# Tuning a nanobody against a lipocalin-like protein

The target is a lipocalin-like domain-containing protein from Flavobacteriaceae.

Target sequence: MKTKTLFFITLFGILFASCESELSTKDFMVDSWQTTYLKIEMVTVNKTDSLQVYEDKFENNPTLVAQSKYNKDGTFSAWFKNKKGEQVSKSTGKWNVVKDSLTVEFNYGGRDMKVSYFITKTDEGFIGKSTYDWDEDGDFDDLLTMETKRIKTD

Starting nanobody, numbered sequentially along the chain: QVQLQESGGGLVQAGGSLRLSCAASGGASSIKAMAWFRQAPGKAREFAAGIRWLGGKTDYEDSVKGRFTISRDNAKNTMYLQMNSLKPEDTAVYYCAAIRYILLFTTKPLELFEYWGKGTQVTVSS

Predicted structure:
């Protein structure tokens, strides 16, 4: 006696939903952001094998808050907001995204900077990870992790 | 609240040396960078030297490079400025400044700093 229960497939709608409407990272970046978390891990400090870690969650009325704006024309600006709510130390530069890699070029304090971040989108903003010579020891093995939230700016 | 007190200013002849100190109190363990700014008569307050906690890196204004050395004693919560080969143009009030934010790139912009001392006079005679 054959009993074949036919069980075919209402799966197409699920596949289409999972494939739809993801903003490219480049289009996603066109917004204003505030840094909400910063970690720097320094693996080689002054040519030692010591790990040193800086971490800031920006709790308890932070002295400065980093903010940025990325424009569709490939320009950006970044500044700090102080406790008085004033924007200070504004810097401008250029940005681009290839896949999930953000590159930013700017001059700050007389130094020309070019930094790349791997971008992961989050519900509130993004996570950026960058390996750079953050402690200026000549090794490009310091890892920066930042987390952001979307904000409105003027 | 962080409080900063400068000392070590005075009168010195050209070619002489001075050592400035800036003692920090009232939450000094939260400081992430410190700097010396100076103000000559009739001029704006200008950067002289700074130190970042990140990597212990220092910044110097070009006219003081090789003559001034900034350092910090973490145990005493005190920053120092060793000033050698002093010139009459080094005459100024020297201000200690501090901030609780980890500065990644530079200590030079004055507007970054949250806490300031009252200043100490340095006078370099010809």
């Amino acid at each position: 006696m054959k009993t074949k229960t036919l069980f075919f497939i209402t799966l197409f709608g699920i596949l289409f939903a999972s494939c739809e409407s993801e903003l490219s990272t480049k289009d996603f970046m066109v917004d204003s952001w505030q840094t909400t978390y910063l970690k720097i891990e320094m693996v080689t400090v002054n040519k030692t094998d010591s790990l040193q870690v800086y971490e800031d969650k920006f709790e308890n009325n932070p002295t400065l808050v980093a903010q940025s704006k990325y424009n569709k024309d490939g320009t950006f600006s970044a500044w700090f907001k102080n406790k008085k709510g004033e924007q200070v130390s504004k810097s401008t530069g250029k940005w681009n995204v290839v896949k999930d890699s953000l590159t930013v070029e700017f001059n700050y304090g007389g130094r020309d900077m070019k930094v790349s971040y791997f971008i992961t989108k989050t519900d509130e903003g993004f996570i950026g990870k960058s390996t750079y010579d953050w402690d200026e020891d000549g090794d490009f093995d310091d890892l920066l992790t930042m987390e952001t939230k979307r904000i409105k700016t003027d | 609240q962080v409080q900063l007190q400068e000392s070590g200013g005075g009168l010195v002849q050209a070619g002489g040396s001075l050592r400035l100190s800036c003692a920090a109190s009232g939450g000094a363990s939260s400081i992430k960078a410190m700097a010396w700014f100076r103000q000559a008569p009739g001029k704006a307050r200008e950067f002289a030297a700074g130190i970042r906690w990140l990597g212990g890196k220092t910044d110097y204004e070009d006219s003081v490079k090789g003559r001034f050395t900034i350092s910090r004693d973490n145990a005493k919560n005190t920053m120092y400025l060793q000033m050698n080969s002093l010139k009459p143009e080094d005459t100024a009030v020297y201000y200690c400044a501090a901030i609780r934010y980890i500065l990644l790139f530079t200590t030079k912009p004055l507007e970054l700093f949250e806490y300031w001392g009252k200043g100490t006079q340095v006078t370099v005679s010809s």

All structures and binding outcomes here are computer predictions, not measurements.

## Variant 1: R52P/R100K

This pair is predicted to diminish binding sharply. In the starting nanobody, R52 in CDR2 forms a salt bridge with target E136, while R100 in CDR3 hydrogen-bonds to target T63. Proline cannot make that bridge and restricts the backbone, and lysine keeps a positive charge. The variant has no reliable pose, and neither change can be singled out. The starting design remains the current lead.

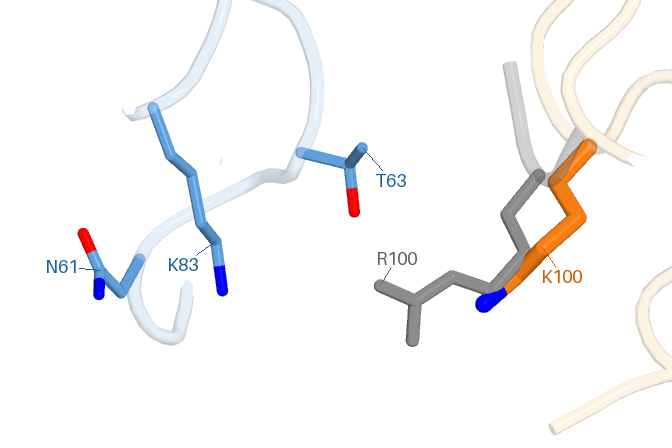
R100K beside target N61, T63 and K83, with the old side chain gray, the new one orange and target residues blue. In every panel, a dashed line is a polar contact in that particular model; the discussion ignores those that don't recur across predictions.

## Variant 2: L54Y/E111I

Predicted binding falls steeply with these changes, and both are dropped. Binder L54 in CDR2 sits against target I40, M42 and W134, and binder E111 in CDR3 rests on target V88 and S89. Tyrosine may be too bulky for the first site, but the model cannot place the variant with confidence, so the cause stays open.

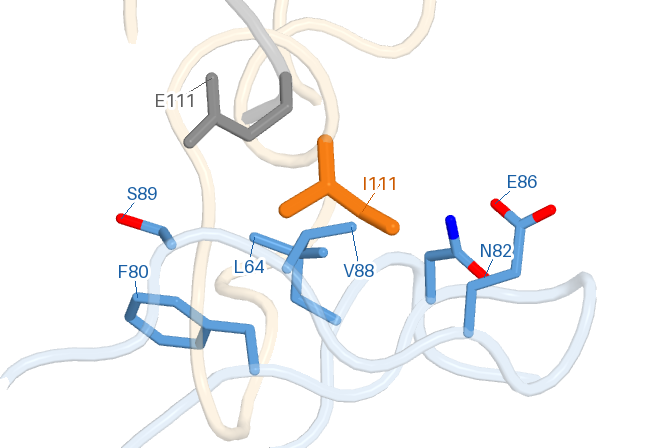
E111I near target F80, V88 and S89, with the variant laid onto the earlier design's pose.

## Variant 3: I99L/L104M

These CDR3 changes leave predicted binding about the same. Binder I99 lies against target T63 and L64, whereas leucine finds no lasting contact. Position 104 trades target W134 for F80. Nearby, binder Y101 leaves target L64 and picks up L38 and A66. The gains and losses may cancel, and the current lead stays.

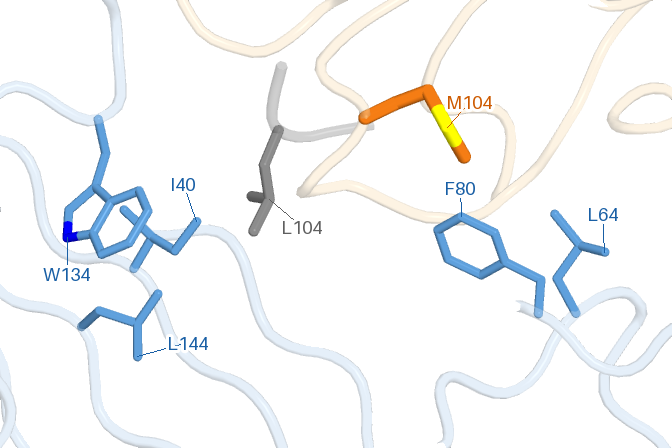
L104M among target I40, L64, F80, W134 and L144.

## Variant 4: I99E

This single change is predicted to diminish binding greatly and is not kept. It puts a charged carboxylate where isoleucine touches target T63 and L64. Losing that nonpolar contact may be costly in this sequence, though there is no trustworthy pose to check.

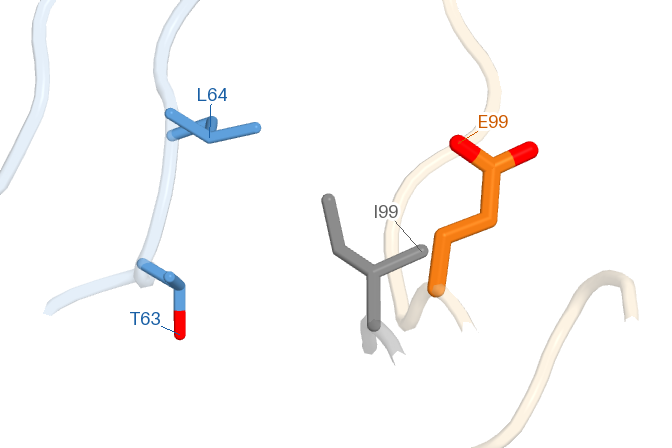
I99E next to target T63 and L64.

## Variant 5: R52K

A large drop in predicted binding follows, so arginine stays. Lysine preserves the charge that pairs with target E136, yet the complex no longer settles into a dependable pose. Charge alone seems insufficient: the salt bridge may need arginine's longer reach and its flat, multi-donor guanidinium group.

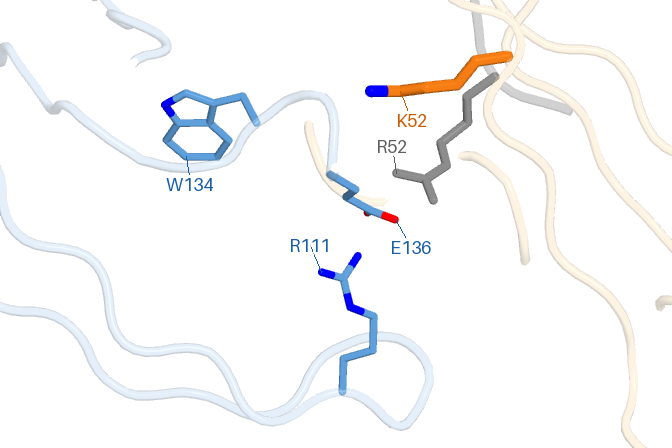
R52K near target R111, W134 and E136, with the variant laid onto the earlier design's pose.

## Variant 6: R52K/E111Y

Together these are predicted to diminish binding severely, and the current lead is unchanged. The pose is again uncertain. R52K does comparable damage alone, so all we learn about binder position 111 is that tyrosine, replacing the glutamate beside target V88 and S89, does not rescue it.

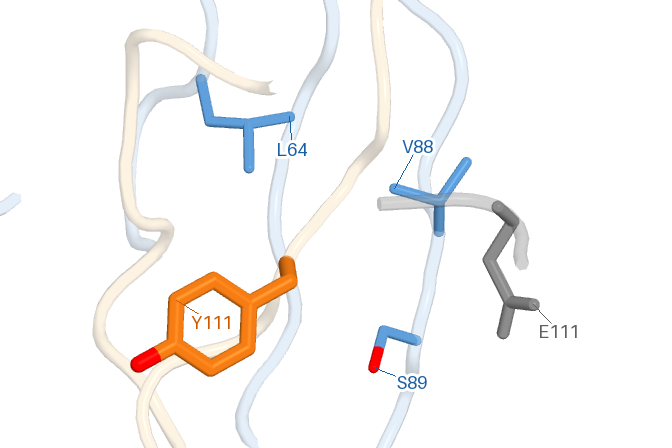
E111Y near target L64, V88 and S89, with the variant laid onto the earlier design's pose.

## Variant 7: R100D/F105W

This CDR3 pair is predicted to boost binding and becomes the current lead. Binder R100 sits close to target K83, another positive charge. Aspartate removes that pairing while keeping the hydrogen bond to target T63, although binder E114 loses its own bond to T63.

Binder W105 keeps phenylalanine's contacts with target F106, Y108, M113 and W134 and adds V115. Its backbone hydrogen bond moves from target R111 to Y108. Either reduced repulsion or extra packing could explain the gain.

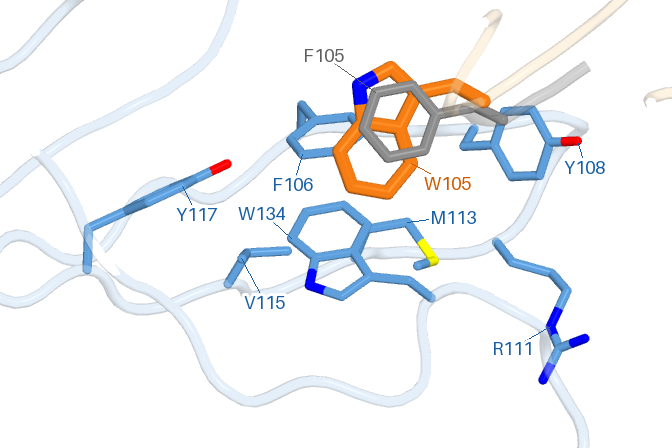
F105W among target F106, Y108, R111, M113, V115 and W134.

## Variant 8: Y101I

Predicted binding hardly moves, and Y101 is retained. Isoleucine holds on to target L64 and F80 but misses F58, and binder K32 loses target Y54. Meanwhile, binder G55 and I102 gain backbone hydrogen bonds to target Y54 and D56, respectively. Those may compensate, and an aromatic ring appears optional here.

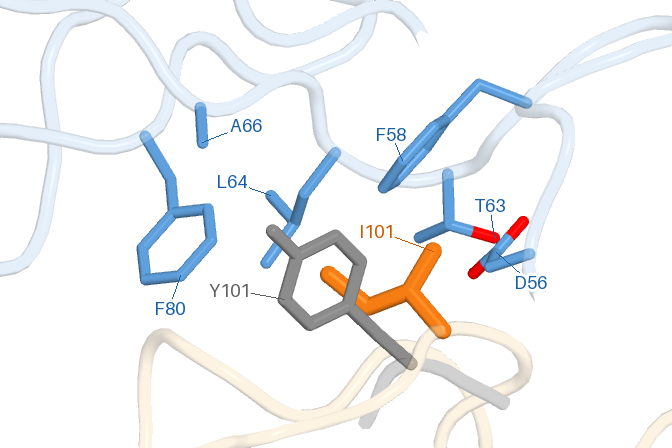
Y101I near target F58, L64, A66 and F80.

## Variant 9: W105F

Restoring phenylalanine makes little difference to predicted binding, so the current lead keeps W105. The smaller ring gives up target V115 and the backbone bond to Y108 but still meets F106, Y108, M113 and W134. This variant differs from the start only by R100D, which suggests that the aspartate supplies most of the earlier gain.

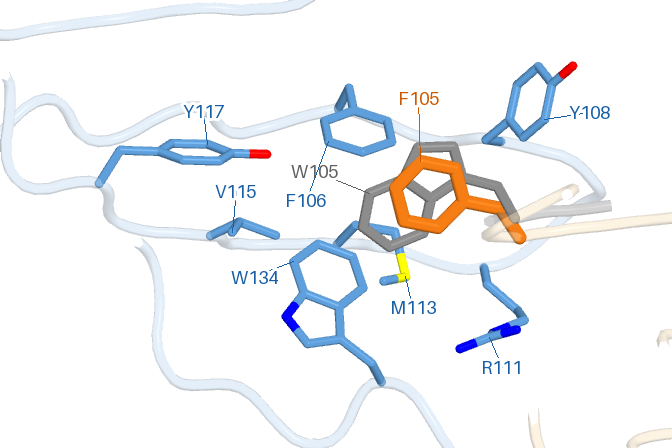
W105F among target F106, Y108, M113, V115 and W134.

## Variant 10: L54I/T106I

The model predicts that these changes diminish binding substantially, and they are discarded. Binder I54 touches the same target residues as leucine does in the current lead: I40, M42 and Y54. In CDR3, binder T106 rests on target Y108, whereas isoleucine only grazes F80, S89 and Y108, and neighboring W105 loses target M113. That hints at a disturbed CDR3, but the two changes are not separated.

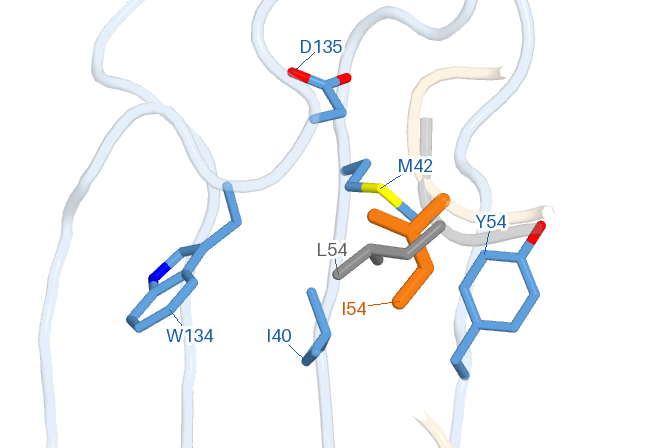
L54I near target I40, M42, Y54 and W134.

## Variant 11: K57N

Binding is predicted to hold roughly steady, and the change is not adopted. Binder K57 in CDR2 lies along target D135 and E136 and hydrogen-bonds to their backbone, while the shorter asparagine just brushes D135. New contacts from binder I102, L103 and Y115 to target I40, L144 and T63, respectively, may offset the loss.

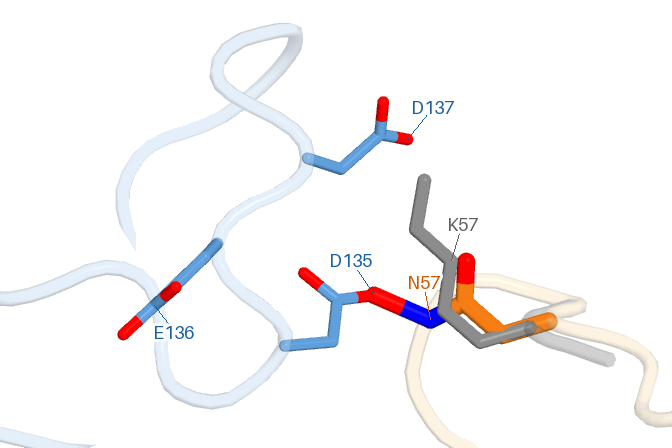
K57N beside target D135, E136 and D137.

## Variant 12: K57Y/I99M

This combination is predicted to diminish binding, leaving the current lead in place. Binder Y57 leans on target W134 and D135 and hydrogen-bonds to D135, but gives up E136. Binder M99 fails to hold target T63 and L64, and K32 loses target Y54. Similar losses are tolerated in earlier variants, so the contacts do not clearly explain the decline.

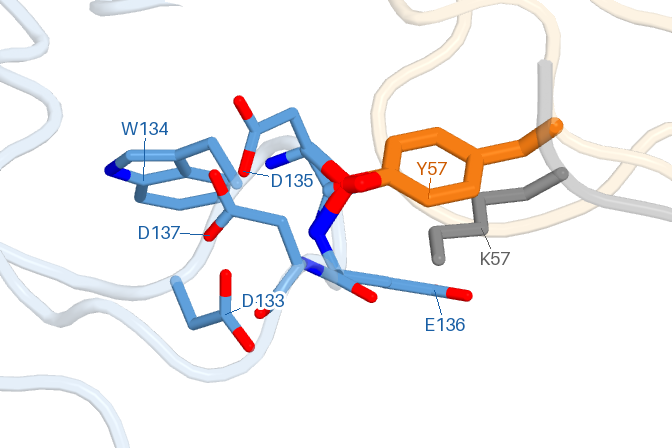
K57Y beside target W134, D135 and E136.

## Variant 13: I99E

On the current lead, this change is predicted to boost binding, and it is carried forward. Binder E99 still touches target L64 and now hydrogen-bonds to T63. Binder D100 gives up its bond to T63, while Y115 gains contact there.

The same change is strongly unfavorable in variant 4, and the only sequence difference is R100D/F105W. Perhaps those residues let CDR3 sit so that glutamate can reach the threonine hydroxyl. A substitution's value can depend on its neighbors.

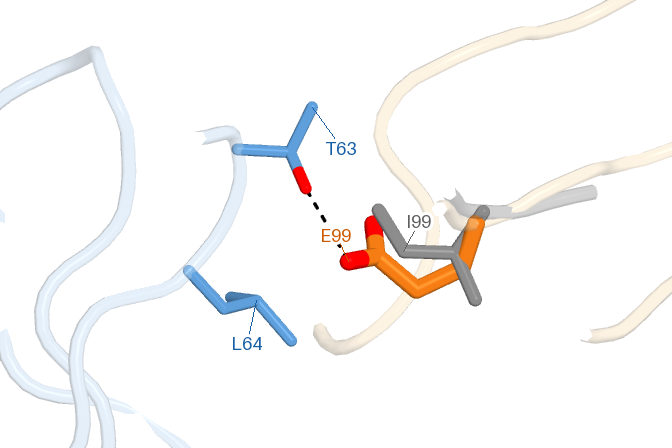
I99E next to target T63 and L64.

## Variant 14: L54R/I102P

Predicted binding diminishes with this pair, and neither change is kept. Binder R54 forms salt bridges with target D135 and D137 but abandons leucine's contacts with target Y54 and W134. Binder P102 in CDR3 keeps target I40 and swaps Y54 for L38.

The pose shifts, bringing binder K57 near the like-charged target R111 and pulling W105 off target M113. The new salt bridges apparently do not repay that disruption.

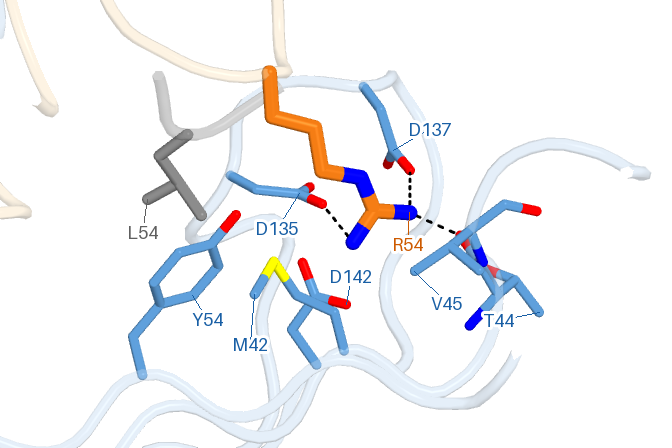
L54R near target M42, Y54, D135 and D137.

## Variant 15: I102P/W105F

These changes have no clear effect on predicted binding, so the current lead stands. Where binder I102 packs against target I40 and Y54, proline only skims L38, Y54 and D56, and binder L103 takes up I40. Binder F105 keeps target Y108, M113 and W134 but loses F106. Proline's tolerance here points to L54R, alone or in combination, as the likelier problem in variant 14.

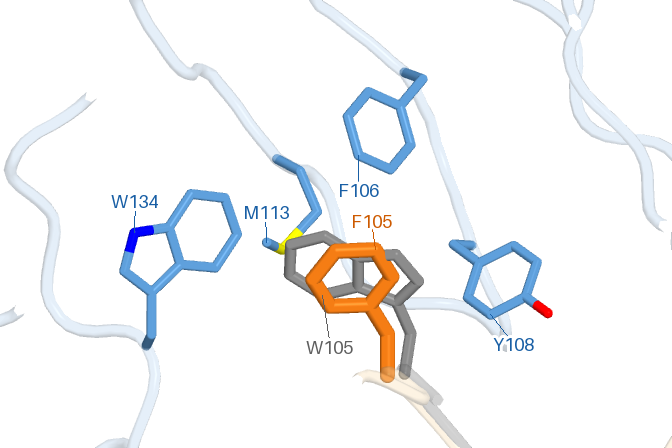
W105F among target F106, Y108, M113 and W134.

## The resulting design

The best design is variant 13, carrying I99E/R100D/F105W. It is predicted to bind far better than the start, with a confidently modelled interface.

Final sequence: QVQLQESGGGLVQAGGSLRLSCAASGGASSIKAMAWFRQAPGKAREFAAGIRWLGGKTDYEDSVKGRFTISRDNAKNTMYLQMNSLKPEDTAVYYCAAEDYILLWTTKPLELFEYWGKGTQVTVSS

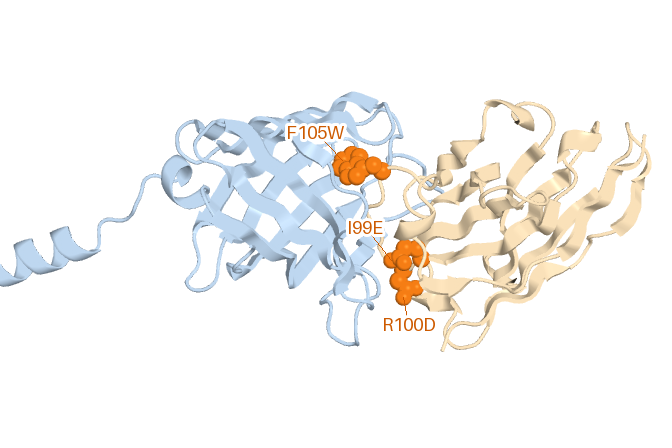
The whole final complex, with the target pale blue, the binder pale orange and side chains that differ from the start as orange spheres.

## What this target wants

In CDR2, the predictions favor arginine at binder position 52 to pair with target E136, and even lysine is a poor substitute. Leucine suits binder position 54, against target M42, Y54 and W134. Every replacement there fares worse, though each comes with a second change.

In CDR3, they favor aspartate over arginine at position 100, near target T63 and K83. Glutamate at 99 helps with D100/W105 in place but should be avoided in the starting sequence. Binder position 105 fits either aromatic tried, phenylalanine or tryptophan, in the patch around target Y108, M113 and W134. Binder Y101, L104 and L112 supply nonpolar packing around target F80.

Binder positions 57, 101, 102 and 104 tolerate some variation, while T106 and E111 are safest left alone on the limited evidence. Above all, the predictions favor preserving R52 and the hydrophobic contacts, and keeping positive charge away from target K83.